Scientist: An isoleucine sits among the charged side chains of this site on the Streptomyces bifunctional DNA primase/polymerase.

The target sequence is: MYGPIDTRDPASCAAAYTGILRWPVAVGYRYRPRGGCTCGTPESCPAPGAHPLPGPVTVCTAEQLGDELAASPGAALIAPTVSFDAIALPREYGMAAMISLDRVAPVPCLMEGDRAMLLVLPSTGRYAVGGMTDSAVQVRSGPTGWVALPPSHGVRWDTPPWHEQAHQPLPLLHGQDLRSHLDEALRVVAPQAADSMAVQRS

The starting 84-residue minibinder is: MSRRKRELLRLVEELFDRIREAFRRGDFDPREEFRYMNDLLGPFRDTADFRQLRRLLGRIARAIEHGEDPEEYLRLFMEVLRRQ

Computed backbone of the complex, before any changes:
């Protein structure tokens, strides 16, 4: 049965991540509608309900994940950057890059607040950024990196990592295939960011 | 720009005004508007611009489903469409 995957439903997401994508996934802190993040500092939490528990990430089986999500509404879903590298960049840069990449191939993209995360083949994210030194652009790679996955609080797919009609993984690009698109996005957005500030200052 | 192009742009802008209003209400499912938009884009279906436009529609839908203001995606859609 190939209907759309509901990315707001924890059970549907867990099944897609573990079954379709075969990504390692862990649970993180919960988000509570009234109490916020369960991390103990909810008023100052930088990623409420969207970050890992302390210590090493404990990957769940598909059954464990289903059980945890049923028992703990609002628990974060956390993926270590082992099946992909993630390129984290300001939302505006990510949007410009995705529009450019849309002419070529879909690239999975998470949106979390003012950040976009583009997903590429593991160990290749450094080639997407080349010699770029902008501190707002970060590569998350290897077992110590992670991303929060929908439906974690405040996290959604801009571009999901599957073909919705076929329920098959989207092939990930090599990070180098993004390089010209990110370079283009930086040229376009940098003047727009300055222009946006200029318009607001008037 | 041709008369057919001007009419398409007008129809898309009207549709986007309905989508903006639906987002403001918060209790609206714009699936009918998206189906109509897909029909309007049929002439472009074998072009790179169609891929951009179709993916932007998907982004608009996902933004609305998550309660995010779709305005920037709507503007980007019009920019791509006008290049035709």
């Amino acid at each position: 049965m190939y209907g759309p995957i509901d990315t707001r439903d924890p059970a549907s997401c867990a099944a897609a991540y573990t079954g379709i994508l075969r990504w390692p996934v862990a649970v993180g802190y919960r988000y509570r509608p009234r109490g916020g993040c369960t991390c103990g500092t909810p008023e100052s939490c930088p990623a409420p309900g969207a970050h890992p528990l302390p210590g090493p990430v404990t990957v769940c089986t598909a059954e464990q994940l289903g059980d945890e999500l049923a028992a703990s509404p609002g628990a974060a879903l956390i993926a270590p950057t082992v099946s992909f590298d993630a390129i984290a960049l300001p939302r505006e840069y990510g949007m410009a890059a995705m529009i450019s990449l849309d002419r070529v191939a879909p690239v999975p993209c998470l949106m979390e607040g003012d950040r976009a995360m583009l997903l590429v083949l593991p160990s290749t994210g450094r080639y997407a950024v080349g010699g770029m030194t902008d501190s707002a652009v970060q590569v998350r790679s290897g077992p110590t990196g992670w991303v929060a996955l929908p439906p974690s609080h405040g996290v959604r797919w801009d571009t999901p990592p599957w073909h919705e009609q076929a329920h098959q993984p989207l092939p990930l690009l090599h990070g180098q295939d993004l390089r010209s698109h990110l370079d283009e996005a930086l040229r376009v957005v940098a003047p727009q960011a300055a222009d946006s500030m200029a318009v607001q200052r008037s | 720009m041709s008369r057919r192009k001007r009419e398409l742009l007008r129809l898309v802008e009207e549709l986007f005004d309905r989508i903006r209003e639906a987002f403001r209400r918060g209790d609206f499912d714009p699936r009918e508007e998206f189906r109509y938009m897909n029909d309007l884009l049929g002439p472009f279906r074998d072009t790179a611009d169609f891929r951009q436009l179709r993916r932007l529609l998907g982004r608009i839908a996902r933004a609305i489903e998550h309660g995010e203001d779709p305005e920037e995606y709507l503007r980007l859609f019009m920019e791509v469409l006008r290049r035709q």

How do they meet?

Colleague: Every structure and outcome here is a computed prediction, with nothing measured at the bench. That isoleucine is the target's I99, covered by binder L56 on helix 3 and L76 on helix 4. Nearby, binder R59 forms salt bridges with target D102 and D158, and binder E68, in a loop, pairs with target R91 and R156.

Scientist: Would you expect the binder mutations E71D+E72Q+V80I to destabilise the complex?

Colleague: No, it is likely stabilised, and this variant becomes the current lead. On helix 4, D71 makes no lasting contact, Q72 rests on target M95 as the glutamate does, and the larger I80 just reaches target I99. Binder Y73 loses its hydrogen bond to target D158. Less charge beside methionine or more hydrophobic reach could help, but neither is isolated.

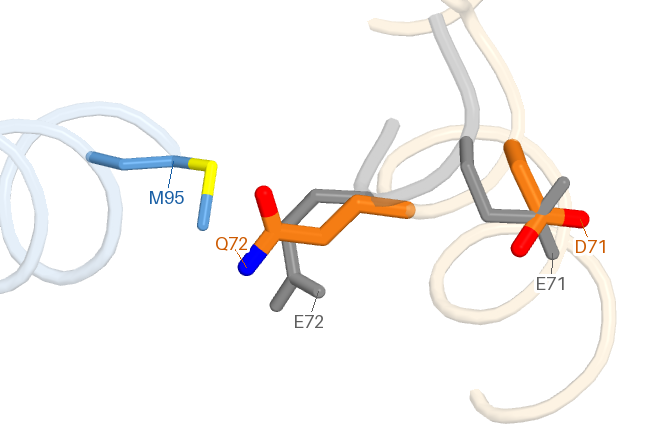
E72Q and E71D with target M95, showing old side chains in gray, new ones in orange and target residues in blue. The close-ups each come from a single predicted structure, whose polar contacts are dashed; the text follows the consensus of the predictions, so the two can differ.

Scientist: Would L56E+R59F+R62M help or hurt the interaction?

Colleague: It is predicted to hurt badly, leaving no reliable placement for the binder. The mutations put a charge where L56 grazes target I99 and D102, remove R59's salt bridges, and replace R62, which hydrogen-bonds to the target's D158 backbone. Any of these could contribute.

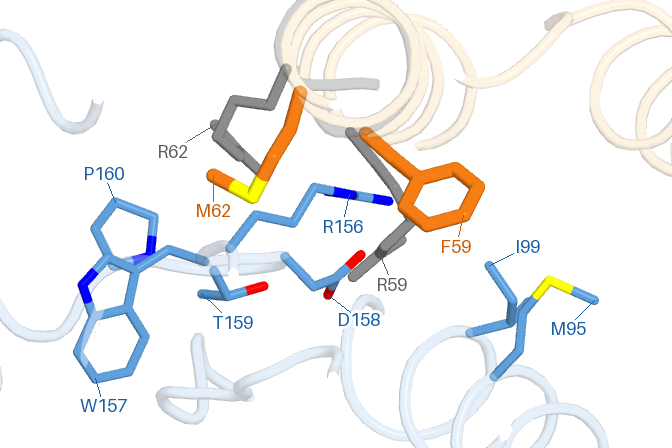
R59F and R62M laid onto the earlier pose, with target residues including I99, D158 and P160.

Scientist: How does R35D+R51I compare with the current lead?

Colleague: It probably underperforms. R51 on helix 3 hydrogen-bonds to the backbone of target R103, whereas isoleucine only brushes target D102. That lost bond may matter, although position 35 on helix 2, without steady contact either way, could act indirectly.

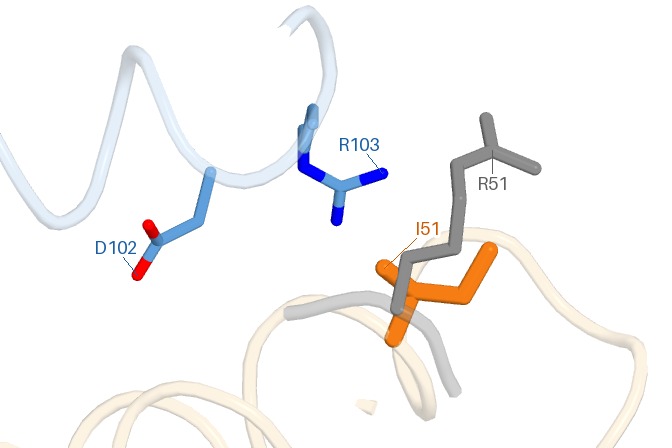
R51I with target D102 and R103.

Scientist: If we make D49P+R55E+R59P, do we lose affinity?

Colleague: Yes, predicted affinity falls sharply, and the pose becomes uncertain. In the current lead, D49 pairs with target R103, while R55 and R59 both engage target D102. Glutamate could repel that aspartate, and two prolines may distort helix 3.

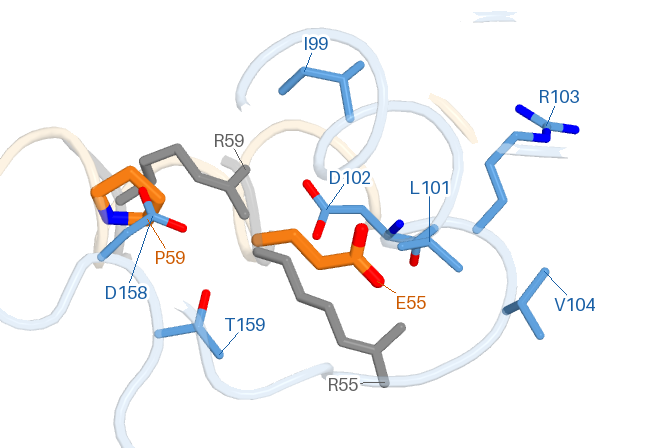
R55E and R59P laid onto the earlier pose, with target residues including D102, R103 and D158.

Scientist: In the model, does R59L+R62I tighten or loosen the complex?

Colleague: It loosens the modelled complex greatly, with no trustworthy pose. Both arginines make polar contacts with target D158 that aliphatic side chains cannot reproduce, though this variant cannot tell us which matters more.

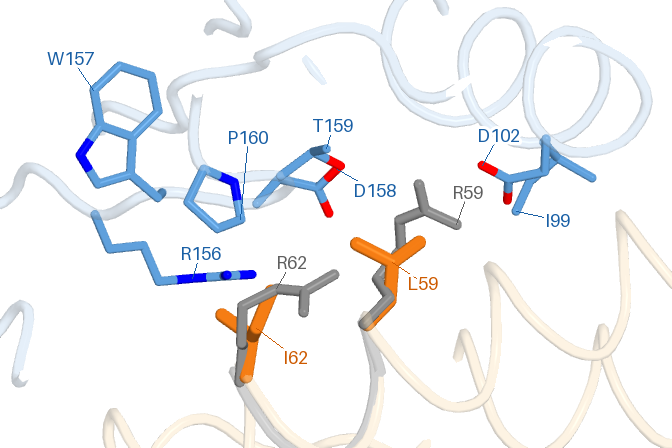
R59L and R62I laid onto the earlier pose, with target residues including D102, D158 and P160.

Scientist: Can D49L+L56I be regarded as beneficial for engaging the target?

Colleague: Yes, the predicted benefit is large, making this the current lead. L49 gives up the salt bridge to target R103, but I56 settles against target I99, which leucine only grazes. Binder R59 now touches target M98, while Q72 and Y73 gain hydrogen bonds to target E92 and D158, respectively. Better seating of both helices may explain it, though neither mutation can take sole credit.

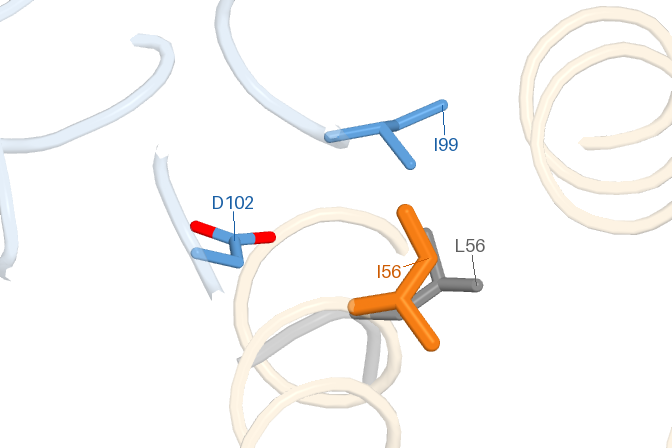
L56I with target I99 and D102.

Scientist: Should A63D+H66E+E79F destabilise the complex?

Colleague: Yes, it is likely destabilised. D63 and E66 on helix 3 form new salt bridges with target R156, but binder E68 and Y73 lose their bonds to it. The new acids may be displacing better partners. F79 lies against target V188, as the glutamate does.

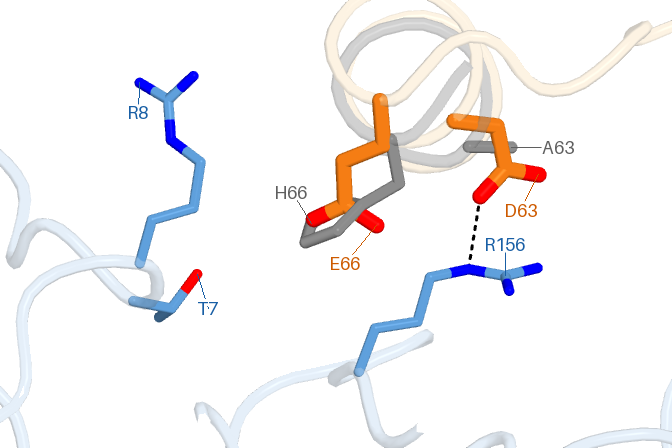
H66E and A63D with target T7, R8 and R156.

Scientist: Does R55F+E68W help or hurt?

Colleague: It hurts a great deal in the prediction. F55 still touches target D102 but loses the backbone hydrogen bond. W68 leans on target R156 without glutamate's salt bridges to it and R91, and binder Y73 also loses its bond to R156. Aromatic packing seems a poor substitute for these polar links.

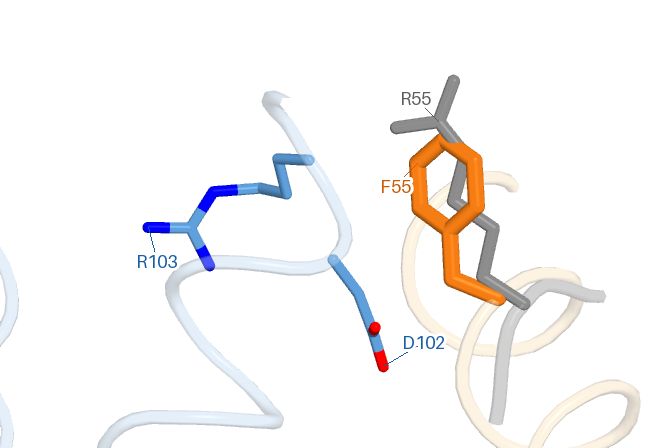
R55F with target D102 and R103, the old binder laid onto the new pose.

Scientist: How would you rate G26R+R51I+I80E against the current lead?

Colleague: It probably falls far short, and it adopts a different pose. I80 nestles among target A96, I99 and V188, and glutamate leaves that patch, plausibly because burying charge is costly. I51 trades arginine's bond to target R103 for packing on M111, R156 and D158. Binder loop position 26 has no steady contact either way.

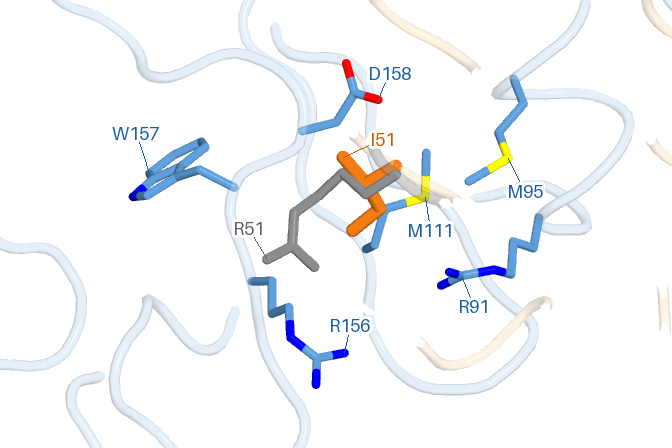
R51I with target residues including M111, R156 and D158, the old binder laid onto the new pose.

Scientist: Do we lose affinity with R62L+E68D+R83E?

Colleague: Yes, computed affinity drops steeply, and the pose shifts. L62 meets target M95 instead of D158 and P160. The shorter D68 keeps the bridge to target R91 but loses R156 and approaches the like-charged E92. Position 83 makes only glancing contact before and after. Losing the links to target R156 and D158 may let the binder slide.

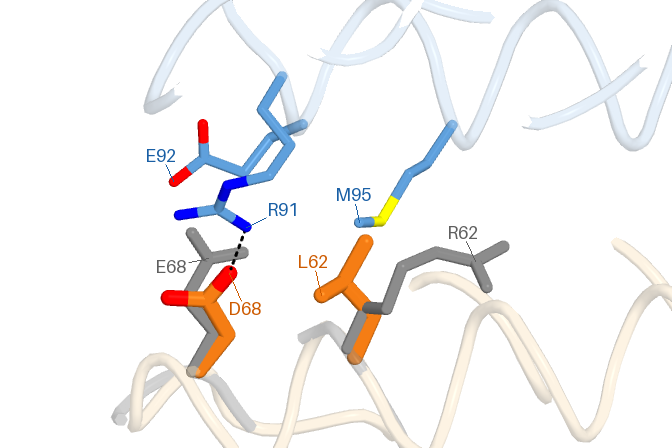
R62L and E68D with target R91, E92 and M95, the old binder laid onto the new pose.

Scientist: Does R62Y+E68R tighten or loosen the modelled complex?

Colleague: It is predicted to loosen it severely. Y62 loses arginine's hold on target D158 and P160, while R68 faces target R91 with a like charge, presumably turning attraction into repulsion. Binder H66 and Y73 also lose contacts with target R156.

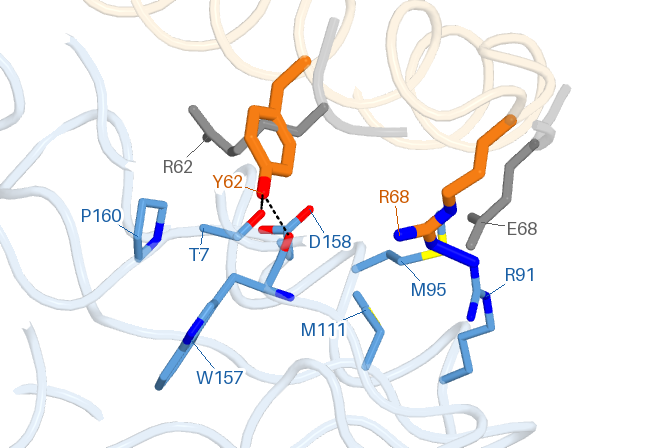
R62Y and E68R with target residues including R91, D158 and P160.

Scientist: Is R59W+Q72M+F77S beneficial for engagement?

Colleague: No, it is predicted to be inconsequential, so the current lead stays. In a shifted pose, W59 loses the salt bridges but spreads over target M95, M98 and I99 and hydrogen-bonds to D158. M72 loses the hydrogen bond to target E92, and S77 hardly reaches I99, which phenylalanine covers. Gains and losses may cancel.

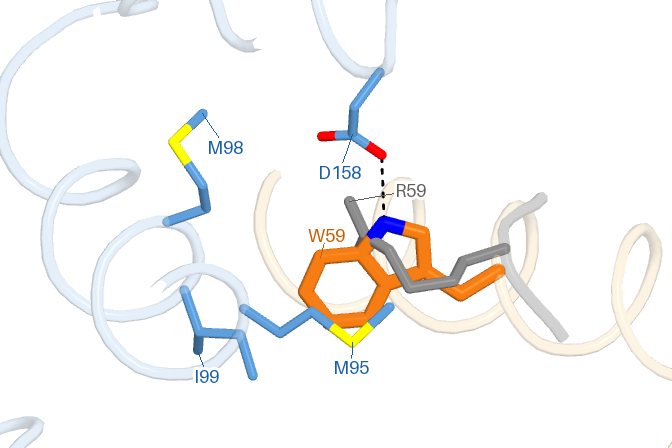
R59W with target M95, M98, I99 and D158, the old binder laid onto the new pose.

Scientist: Would you expect L49D+Q52W+I56F to destabilise the complex?

Colleague: No, it is likely stabilised, and this becomes the current lead. W52 keeps glutamine's packing on target D102 and R103, adding packing and a backbone hydrogen bond at I99. F56 stays on target I99, position 49 still lacks steady contact, and binder Q84 gains a hydrogen bond to target R103. Fuller coverage of I99 is a plausible reason.

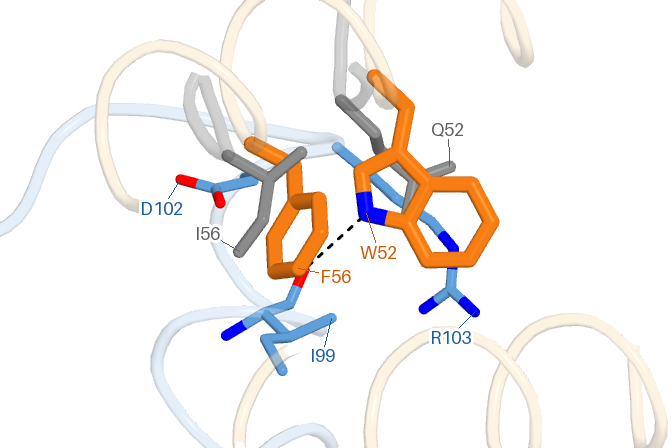
Q52W and I56F with target I99, D102 and R103.

Scientist: Would R59V+E65W+I80W help or hurt?

Colleague: Neither, really, by the prediction, so it is not kept. V59 retains contact with target M98 but loses arginine's polar bonds. W65, where glutamate scarcely makes contact, lies on target D6 and R8, and W80 extends isoleucine's footprint to target S100, E184 and A185. The added packing may offset the missing salt bridges.

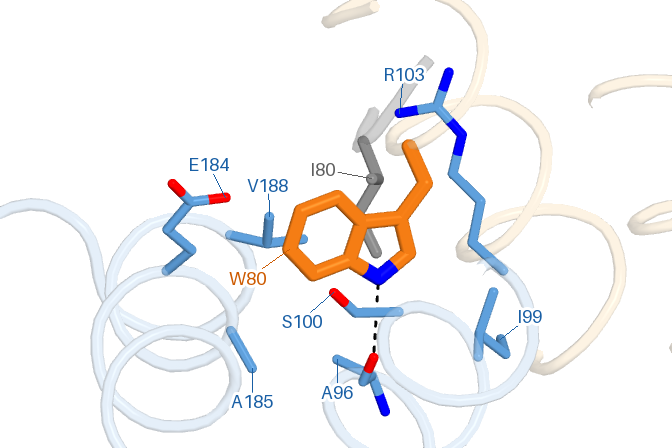
I80W with target residues including A96, I99, S100, E184 and V188.

Scientist: How does W52Q+A63V+H66N measure up?

Colleague: It probably matches the current lead, which stays. Q52 loses packing on target I99 but keeps the backbone bond and adds a hydrogen bond to R103. V63 and N66 meet target R156 much as their predecessors do. Tryptophan seems dispensable here.

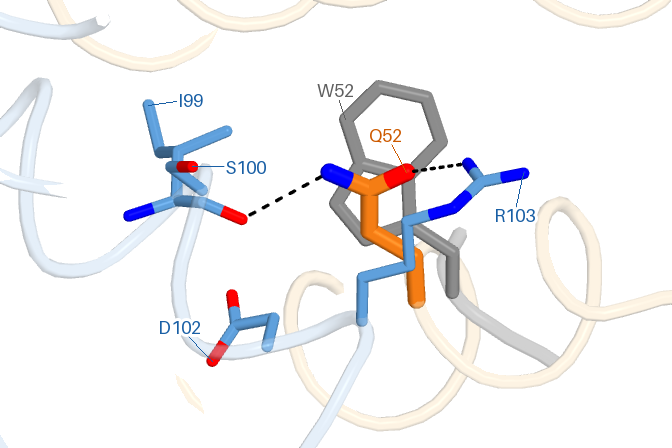
W52Q with target I99, S100, D102 and R103.

Scientist: If we make W52Q+I80V, do we lose affinity?

Colleague: No, expected affinity holds, and the current lead stands. Q52 again exchanges packing on target I99 for a bond to R103, and the smaller V80 still touches target A96, I99 and V188. This hints that the earlier gain does not rest on W52 alone.

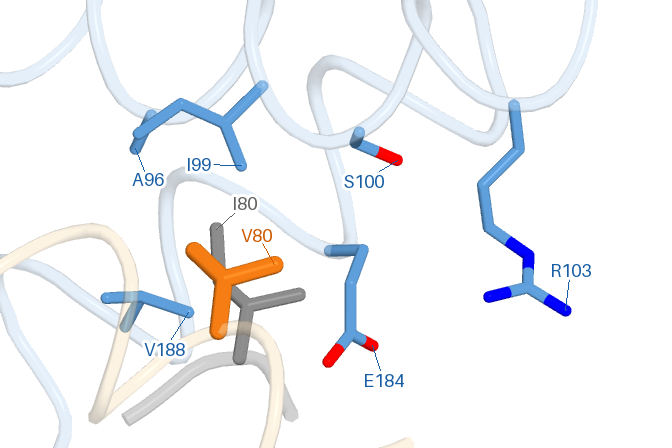
I80V with target residues including A96, I99 and V188.

Scientist: In the model, does E21R+Q84R tighten or loosen the complex?

Colleague: Neither; the modelled complex is about as stable, and the variant is not kept. Position 21 on helix 1 has no steady contact either way. R84 loses glutamine's hydrogen bond and lies against the like-charged target R103, perhaps tolerated because a chain end can move.

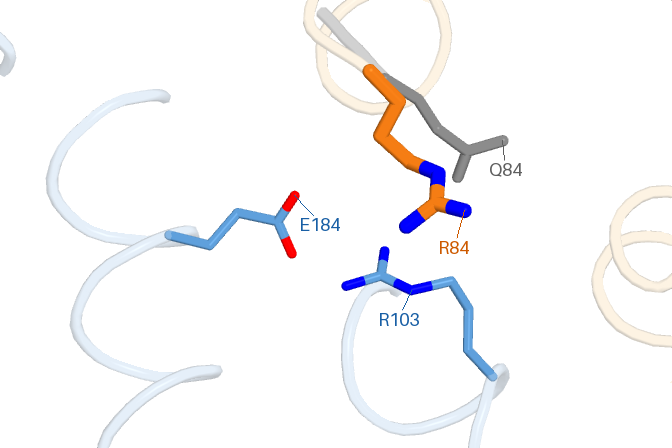
Q84R with target R103 and E184.

Scientist: Which design is best overall?

Colleague: The one carrying Q52W+L56F+E71D+E72Q+V80I relative to the start. It is predicted to bind far better, with a confidently modelled interface.

Its sequence is: MSRRKRELLRLVEELFDRIREAFRRGDFDPREEFRYMNDLLGPFRDTADFRWLRRFLGRIARAIEHGEDPDQYLRLFMEILRRQ

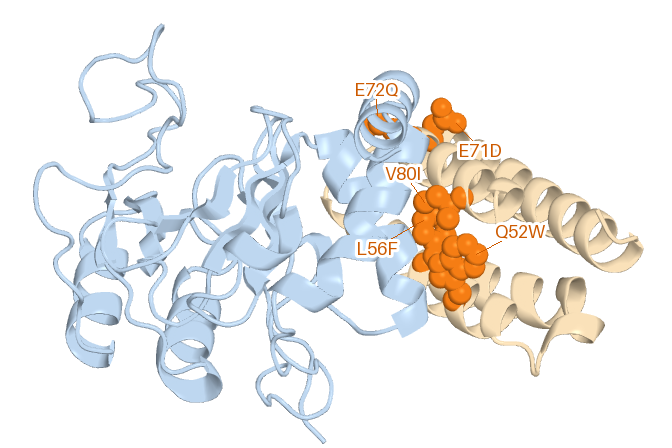
The whole final complex, with the target pale blue, the binder pale orange and side chains that differ from the start as orange spheres.

Scientist: So what does this target want from a binder?

Colleague: The predictions favor hydrophobic side chains at binder positions 56, 76, 77 and 80, covering target M95, A96, I99 and V188. Position 52 accepts tryptophan or glutamine, both bonding to the target's I99 backbone, and position 80 accommodates valine through tryptophan.

Around that patch, they favor binder R55 and R62 reaching the target backbone at D102 and D158, E68 pairing with target R91 and R156, and Y73 bonding to R156. Every variant replacing R55, R62 or E68 fares much worse, though always alongside other mutations. R59 suits its acidic partners, yet tryptophan or valine is tolerated in variants that add packing.

The predictions argue against prolines in helix 3, acids at 56 or 80, and extra acids competing for target R156, each inferred from combined mutations.